Tuning a minibinder against a bacterial thioesterase domain

The target is a thioesterase domain-containing protein from an unclassified member of the Acidobacteriota, and the sequence used here may be just one domain of it. The binder has 64 residues.

Target sequence: MPIGEHFTQKRVEFHETDRVGMAHFSNYFRYMDTAVAEFFRALQLPGPLTRYWGGNEDDEMDWPYVNVSCDFKKPAQFDDLLQIHVWVRRIGNKSLTLGISFKKETEELAAGQMTIVCSIGTRGQPKTIEIPPQIRQAITVPSWYQQKQNSGQG

Starting binder: SSWSFVVNLGGEAINLSADDLNRLFEAWLEVMRDGRATVRIKGKRYEAVPDPDRPDAIVVRRIS

In silico complex, binder last:
Amino acid sequence: MPIGEHFTQKRVEFHETDRVGMAHFSNYFRYMDTAVAEFFRALQLPGPLTRYWGGNEDDEMDWPYVNVSCDFKKPAQFDDLLQIHVWVRRIGNKSLTLGISFKKETEELAAGQMTIVCSIGTRGQPKTIEIPPQIRQAITVPSWYQQKQNSGQG
Amino acid sequence: SSWSFVVNLGGEAINLSADDLNRLFEAWLEVMRDGRATVRIKGKRYEAVPDPDRPDAIVVRRIS
Repeated sequence: MPIGEHFTQKRVEFHETDRVGMAHFSNYFRYMDTAVAEFFRALQLPGPLTRYWGGNEDDEMDWPYVNVSCDFKKPAQFDDLLQIHVWVRRIGNKSLTLGISFKKETEELAAGQMTIVCSIGTRGQPKTIEIPPQIRQAITVPSWYQQKQNSGQG
Repeated sequence: SSWSFVVNLGGEAINLSADDLNRLFEAWLEVMRDGRATVRIKGKRYEAVPDPDRPDAIVVRRIS
């Protein structure tokens, strides 16, 4: 069954906050990295973006960035329990665009998007490739997002 | 009301760590203030300038 999204939670820890109890914005990038790794782990596919994919006998697969965007609406605070939602926005020939949202209860604190490309490296010489069929078949754009795009409520 | 951070890597694909993303965020702030920035990512130097097609975005290109 292909998957198109992943939900997880992250408690904001004391060491992730400044002197006034606010999470540094750099922590959102770390939360993003972890959540995307969890999404790839749920696919049960080898993938160097997530360290779960070691190279096969010859090459390592990787998913480097070509674009990233983030809207920071409110900072998170110490002891907030963040609801983190990752989903597939678009599947290209060589690229995957993921969305991510960070909520406290129902309030969105931050939202992001990244476009990553499928890459395979031979002895440190990475090349962008088309997404392999076994990976393409394992992912989908979730229907709720497809409906949102069709209704113009982006 | 909110801060929107947008980075285009200029056709280069880069394995960005969370620390690299933070460096790009700082570069974005500097571009919005000063019109350009230089940032080091994975030991390589990059110039950051406003995206001519999107004023709140930056384009990043390798310079060395």

The site combines a strand, target Val66 to Phe72, with a helix carrying Phe25, Ser26, Phe29, Arg30 and Asp33. Target Pro64 and Tyr65 lie in the loop leading into the strand. The binder pairs its first strand with the target's, runs a loop past Tyr65, and lays its first helix against the target's helix.

Nothing here is measured: the structures are computed, and each effect on binding is a prediction from how favorably the modelled interface is rated. All mutations are in the binder. Each mutant is built on and compared with the baseline, the best design up to that point.

Problem: What does Trp3→Phe do in the binder's first strand?

Solution: The mutant ranks better and becomes the baseline. Phe3 keeps tryptophan's packing and backbone hydrogen bond with target Phe72, and adds packing against target Phe25. The smaller ring probably fits more neatly against this aromatic pair.

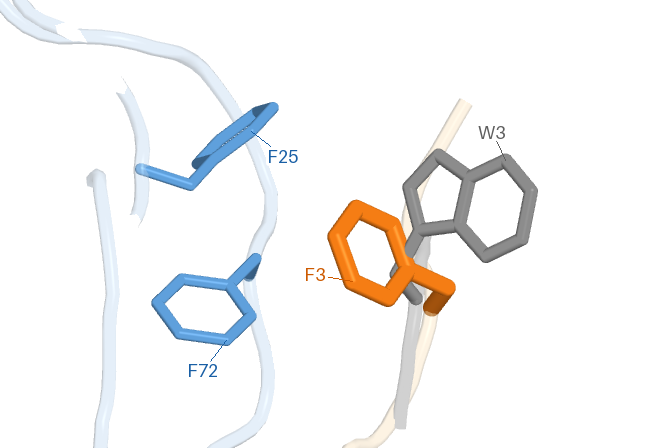
Trp3→Phe beside target Phe25 and Phe72, with the old side chain in gray, the new one in orange and target residues in blue. These views use one predicted model apiece and draw its polar contacts as dashes; only those that persist from model to model count as bonds in the text.

Problem: How does Phe5→Gln fare, further along the strand?

Solution: It ranks far worse. The backbone hydrogen bond to target Cys70 survives, but packing against target Phe29 and Phe72 disappears. A polar amide seems a poor substitute for a ring on this oily surface, even though binder Leu21 gains contact with target Tyr65.

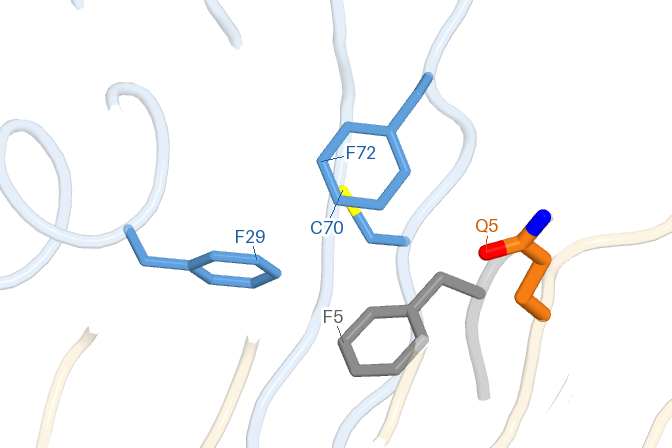
Phe5→Gln with target Phe29, Cys70 and Phe72.

Problem: What happens with Ile14→Tyr in the loop and Ala18→Asp in the helix?

Solution: Together they rank far worse, and the binder cannot be placed reliably. In the baseline, Ile14 makes a backbone hydrogen bond with target Tyr65, while Ala18 rests on target Phe29 and Arg30. A carboxylate may be unwelcome so near target Phe29 and Asp33, but either mutation could be responsible.

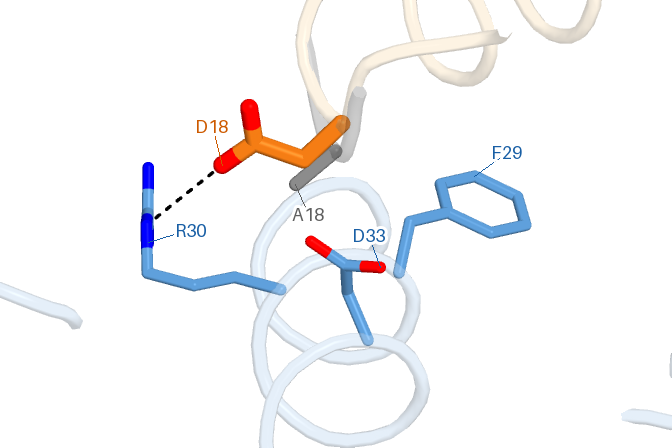
Ala18→Asp with target Phe29, Arg30 and Asp33.

Problem: What about Phe5→Leu, which swaps the ring for a branched hydrocarbon?

Solution: The result ranks far worse. Leu5 holds on to target Phe29 and the Cys70 backbone but misses Phe72. Binder Val7 also loses its hydrogen bond to target Asn67, and binder Phe25 its contact with target Phe72. Hydrophobicity alone appears insufficient here; the ring's size and flatness probably matter.

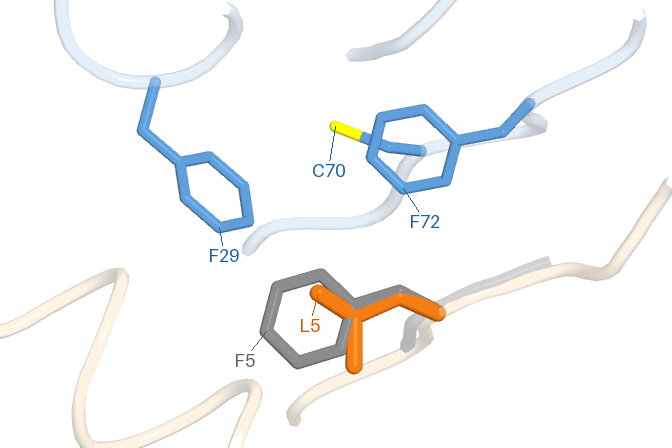
Phe5→Leu with target Phe29, Cys70 and Phe72.

Problem: How does the binder respond to Phe3→Asp with Leu16→Pro?

Solution: This mutant ranks far worse, with no dependable docked arrangement. Aspartate replaces the ring that met target Phe25 and Phe72, while proline replaces a loop side chain that lay against target Tyr65. Lost packing, a misplaced charge or a constrained loop could each contribute.

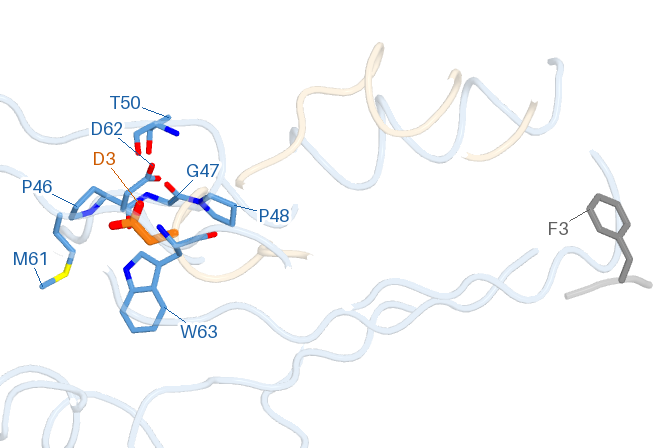
Phe3→Asp, with the mutant overlaid on the baseline's pose, and target residues including Pro46, Pro48, Met61 and Trp63.

Problem: What comes of pairing Val7→Gln with Asn8→Tyr?

Solution: The pair ranks far worse and leaves the binder's position uncertain. Val7 had used its backbone to hydrogen-bond with target Asn67 and Val68, while Asn8 only grazed target Val66 and Asn67. Larger side chains may disturb the strand pairing, though their effects cannot be separated.

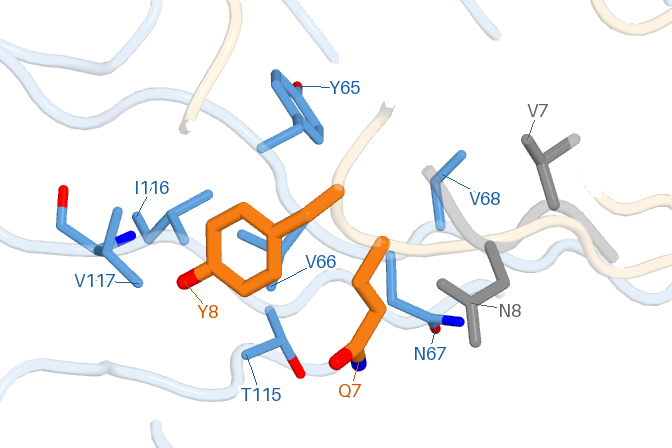
Val7→Gln and Asn8→Tyr, with the mutant overlaid on the baseline's pose, near target Tyr65 to Val68 and Thr115 to Val117.

Problem: How do Leu21→Glu and Asn22→Met affect the binder's helix?

Solution: They rank far worse. Glu21 still touches target Phe29, but gives up leucine's contact with target Val68 and brings a negative charge close to target Asp33. Met22 meets target Ser26 as asparagine did. Binder Ala18 loses target Arg30, and binder Phe25 trades target Phe72 for Ser26. Charge repulsion is a plausible cause, although Glu21 is not tested alone.

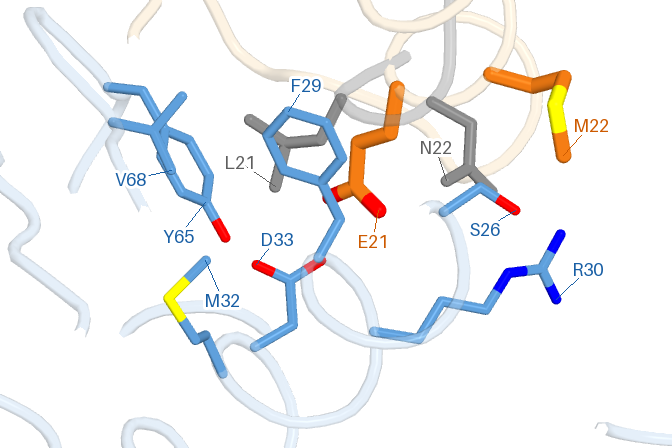
Leu21→Glu and Asn22→Met with target residues including Ser26, Phe29, Asp33 and Val68.

Problem: Where does Ser2→Asp with Phe5→Tyr land?

Solution: It ranks worse. Asp2 lies against target Lys73 as serine did, and Tyr5 retains the contacts with target Phe29, Phe72 and Cys70. The contacts leave the decline unexplained. Tyrosine's hydroxyl might be costly to bury, but the aspartate could also be at fault.

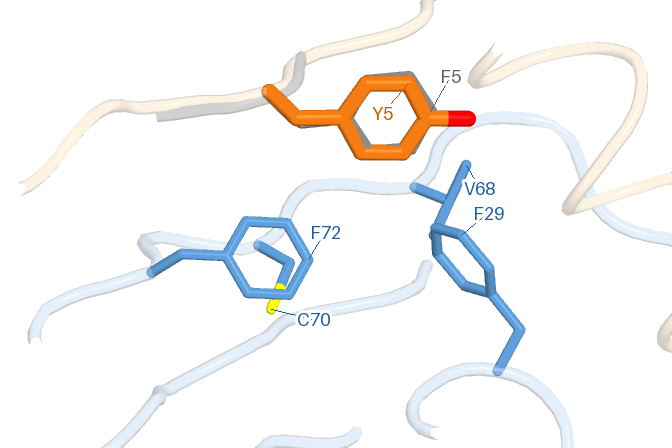
Phe5→Tyr with target Phe29, Val68, Cys70 and Phe72.

Problem: What is the effect of Ala13→Arg in the loop?

Solution: The mutant ranks far worse. Arg13 keeps alanine's packing on target Pro64 and adds a hydrogen bond to target Thr128, while binder Phe25 loses target Phe72. Accommodating the long, charged side chain may cost more than the bond returns, though the contacts hardly explain so large a drop.

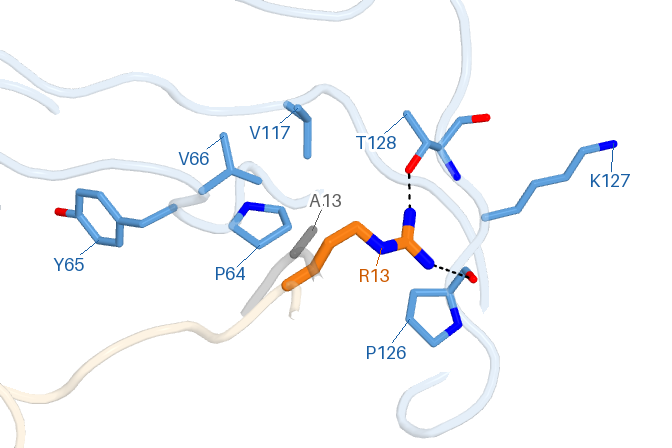
Ala13→Arg with target residues including Pro64, Tyr65 and Thr128.

Problem: What does Val7→Leu do to the paired strand?

Solution: This one ranks worse. Leu7 keeps the backbone pairing with target Val68 but loses the hydrogen bond to target Asn67, and binder Phe25 slips off target Phe72. The extra bulk may keep the binder from sitting as closely.

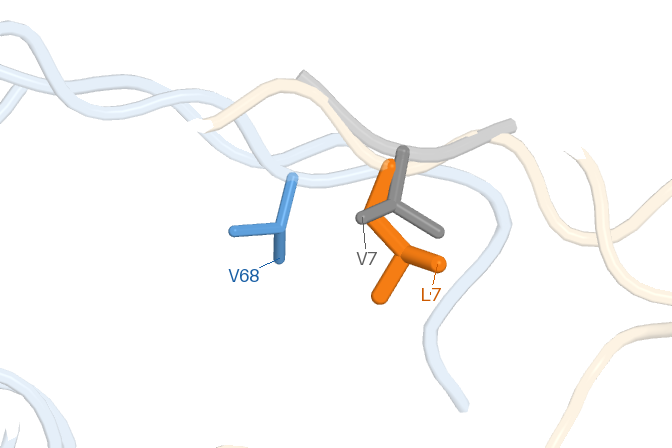
Val7→Leu beside target Val68.

Problem: How does Leu9→Glu play out, just beyond the strand?

Solution: It ranks far worse. Leu9 packed against target Tyr65 and Val66 and hydrogen-bonded to the Val66 backbone; Glu9 makes no lasting contact. The binder shifts, with Phe3 leaving target Phe25 and the Phe72 backbone for Phe29 and Cys70. Leucine probably helps hold the strands in register.

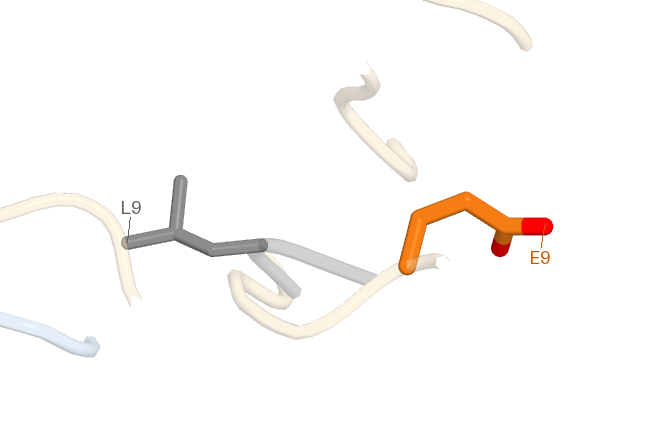
Leu9→Glu, with the baseline binder overlaid on the mutant's pose and no target residue near enough to draw.

Problem: What follows from Glu12→Ile together with Phe25→Leu?

Solution: The ranking is about the same, so the baseline stays. Loop position 12 only brushes target Tyr65 and Val66 with either side chain. In the helix, Leu25 keeps target Phe29 but loses Phe72. That contact looks dispensable, unless the mutations offset each other, so its loss probably does not explain the earlier declines.

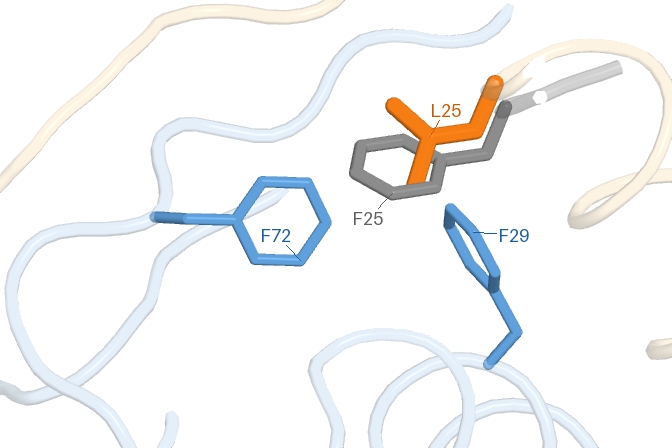
Binder Phe25→Leu with target Phe29 and Phe72.

Problem: What does lengthening an acidic side chain, Asp19→Glu, do?

Solution: The mutant ranks level with the baseline and is not kept. Asp19 forms a salt bridge with target Arg30, whereas Glu19 has no consistent partner. The bridge seems to contribute little, as is common where water competes for the charges.

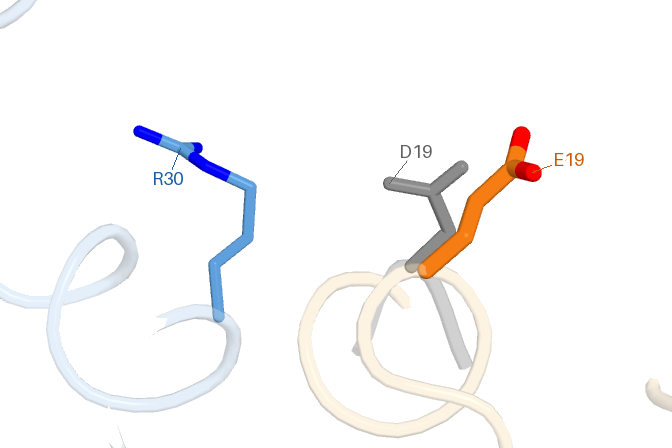
Asp19→Glu beside target Arg30.

Problem: How do Phe3→Leu and Phe5→Leu fare together?

Solution: They rank far worse. Leu3 preserves the contacts with target Phe25 and Phe72, while Leu5 again keeps Phe29 and misses Phe72. Since Phe5→Leu alone also causes a large drop, this says little about leucine at position 3.

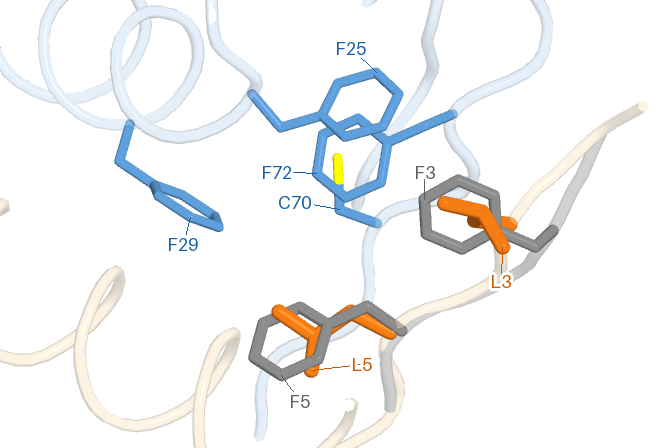
Phe3→Leu and Phe5→Leu with target Phe25, Phe29, Cys70 and Phe72.

Problem: What happens with Asn22→Ile in the helix and Lys42→Asn in a later loop?

Solution: The mutant ranks better, and both mutations enter the baseline. Where Asn22 packed only against target Ser26, Ile22 also reaches Phe29 and Arg30. Lys42 had no regular target contact, and Asn42 merely skims target Arg51. Broader hydrophobic packing by isoleucine is the likelier explanation, but neither mutation is tested alone.

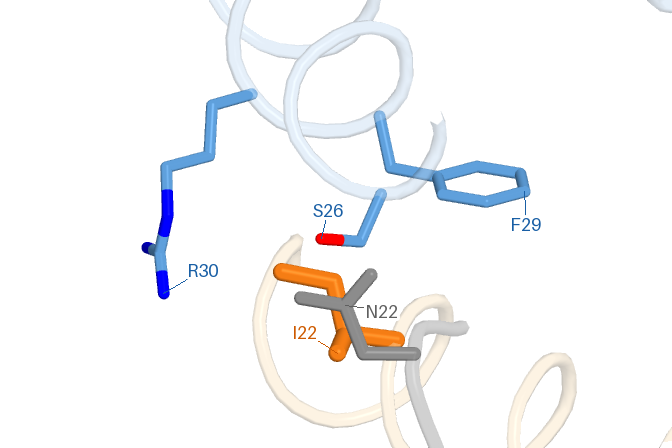
Asn22→Ile with target Ser26, Phe29 and Arg30.

Problem: How does Val7→Ala compare with this baseline?

Solution: It ranks better and is carried forward. Ala7 retains the backbone hydrogen bonds to target Asn67 and Val68, although binder Phe5 loses contact with target Phe72. The contacts show no obvious gain. Given the result with leucine, a small side chain may simply fit this spot more comfortably.

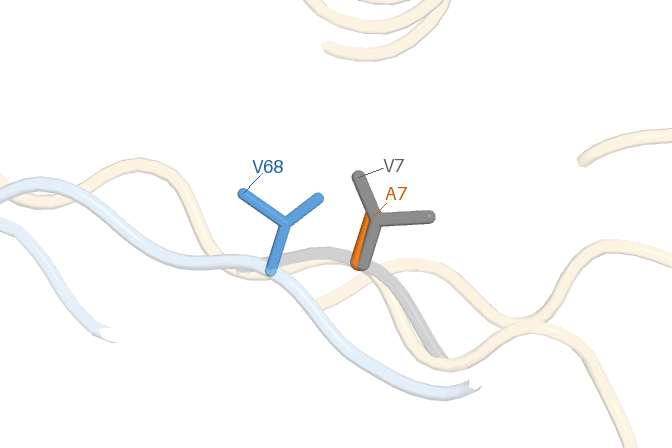
Val7→Ala beside target Val68.

Problem: What do Asn8→Ser and Asp19→Glu do in combination?

Solution: The ranking barely moves, and neither is adopted. Ser8 hydrogen-bonds to target Asn67, as Asn8 does in this baseline, and binder Asn15 picks up target Pro64. This time Glu19 keeps the salt bridge with target Arg30, with no evident benefit.

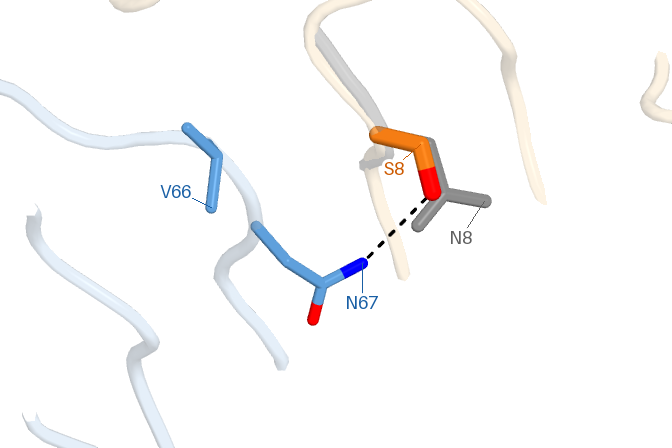
Asn8→Ser with target Val66 and Asn67.

Problem: And what does Asn8→Ser do by itself?

Solution: It ranks about even, leaving the baseline in place. The hydrogen bond to target Asn67 persists, and binder Asn15 again touches target Pro64. Either small polar side chain appears adequate here.

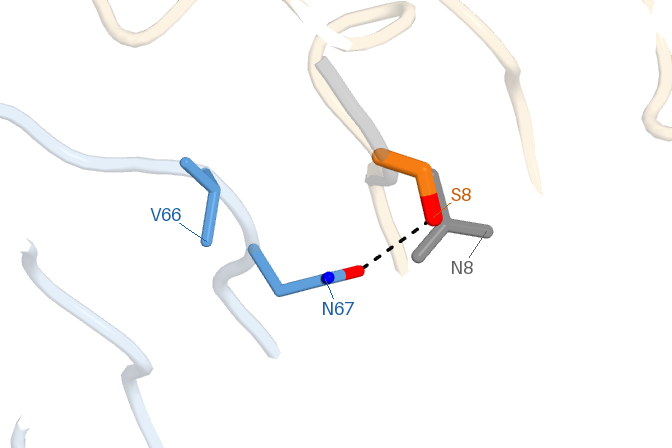
Asn8→Ser on its own, with target Val66 and Asn67.

The best design overall carries Trp3→Phe, Val7→Ala, Asn22→Ile and Lys42→Asn. It ranks far better than the start, and its interface is predicted with confidence.

Final binder: SSFSFVANLGGEAINLSADDLIRLFEAWLEVMRDGRATVRINGKRYEAVPDPDRPDAIVVRRIS

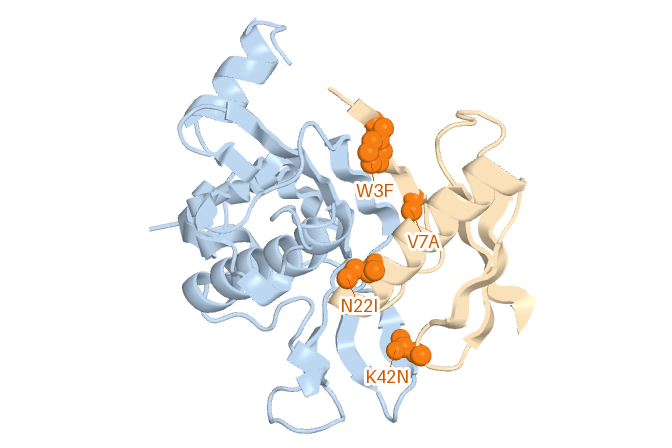
The final complex, with the target in pale blue, the binder in pale orange and the side chains that differ from the start as orange spheres.

For this target, the predictions favor a binder strand paired with the backbone from target Val66 to Phe72 and supported by well-fitted hydrophobic side chains. Binder position 3 prefers phenylalanine to tryptophan against target Phe25 and Phe72. Position 5 wants phenylalanine over target Phe29, with glutamine and leucine both poor replacements. Position 7 does best when small, and position 8 accepts asparagine or serine facing target Asn67. In the loop, the predictions favor leucine at 9 against target Tyr65 and Val66, and alanine over arginine at 13 beside target Pro64.

On the binder's helix, the favored design has Ala18, Leu21 and Ile22 covering the region around target Phe29 and Arg30, though the evidence for each comes from paired mutations. Binder Phe25 and the salt bridge from Asp19 look more negotiable. The things to avoid are bulk at position 7, loss of the ring at 5, glutamate at 9, and probably acidic side chains at 3, 18 and 21, where they would face the target's aromatic rings or its Asp33.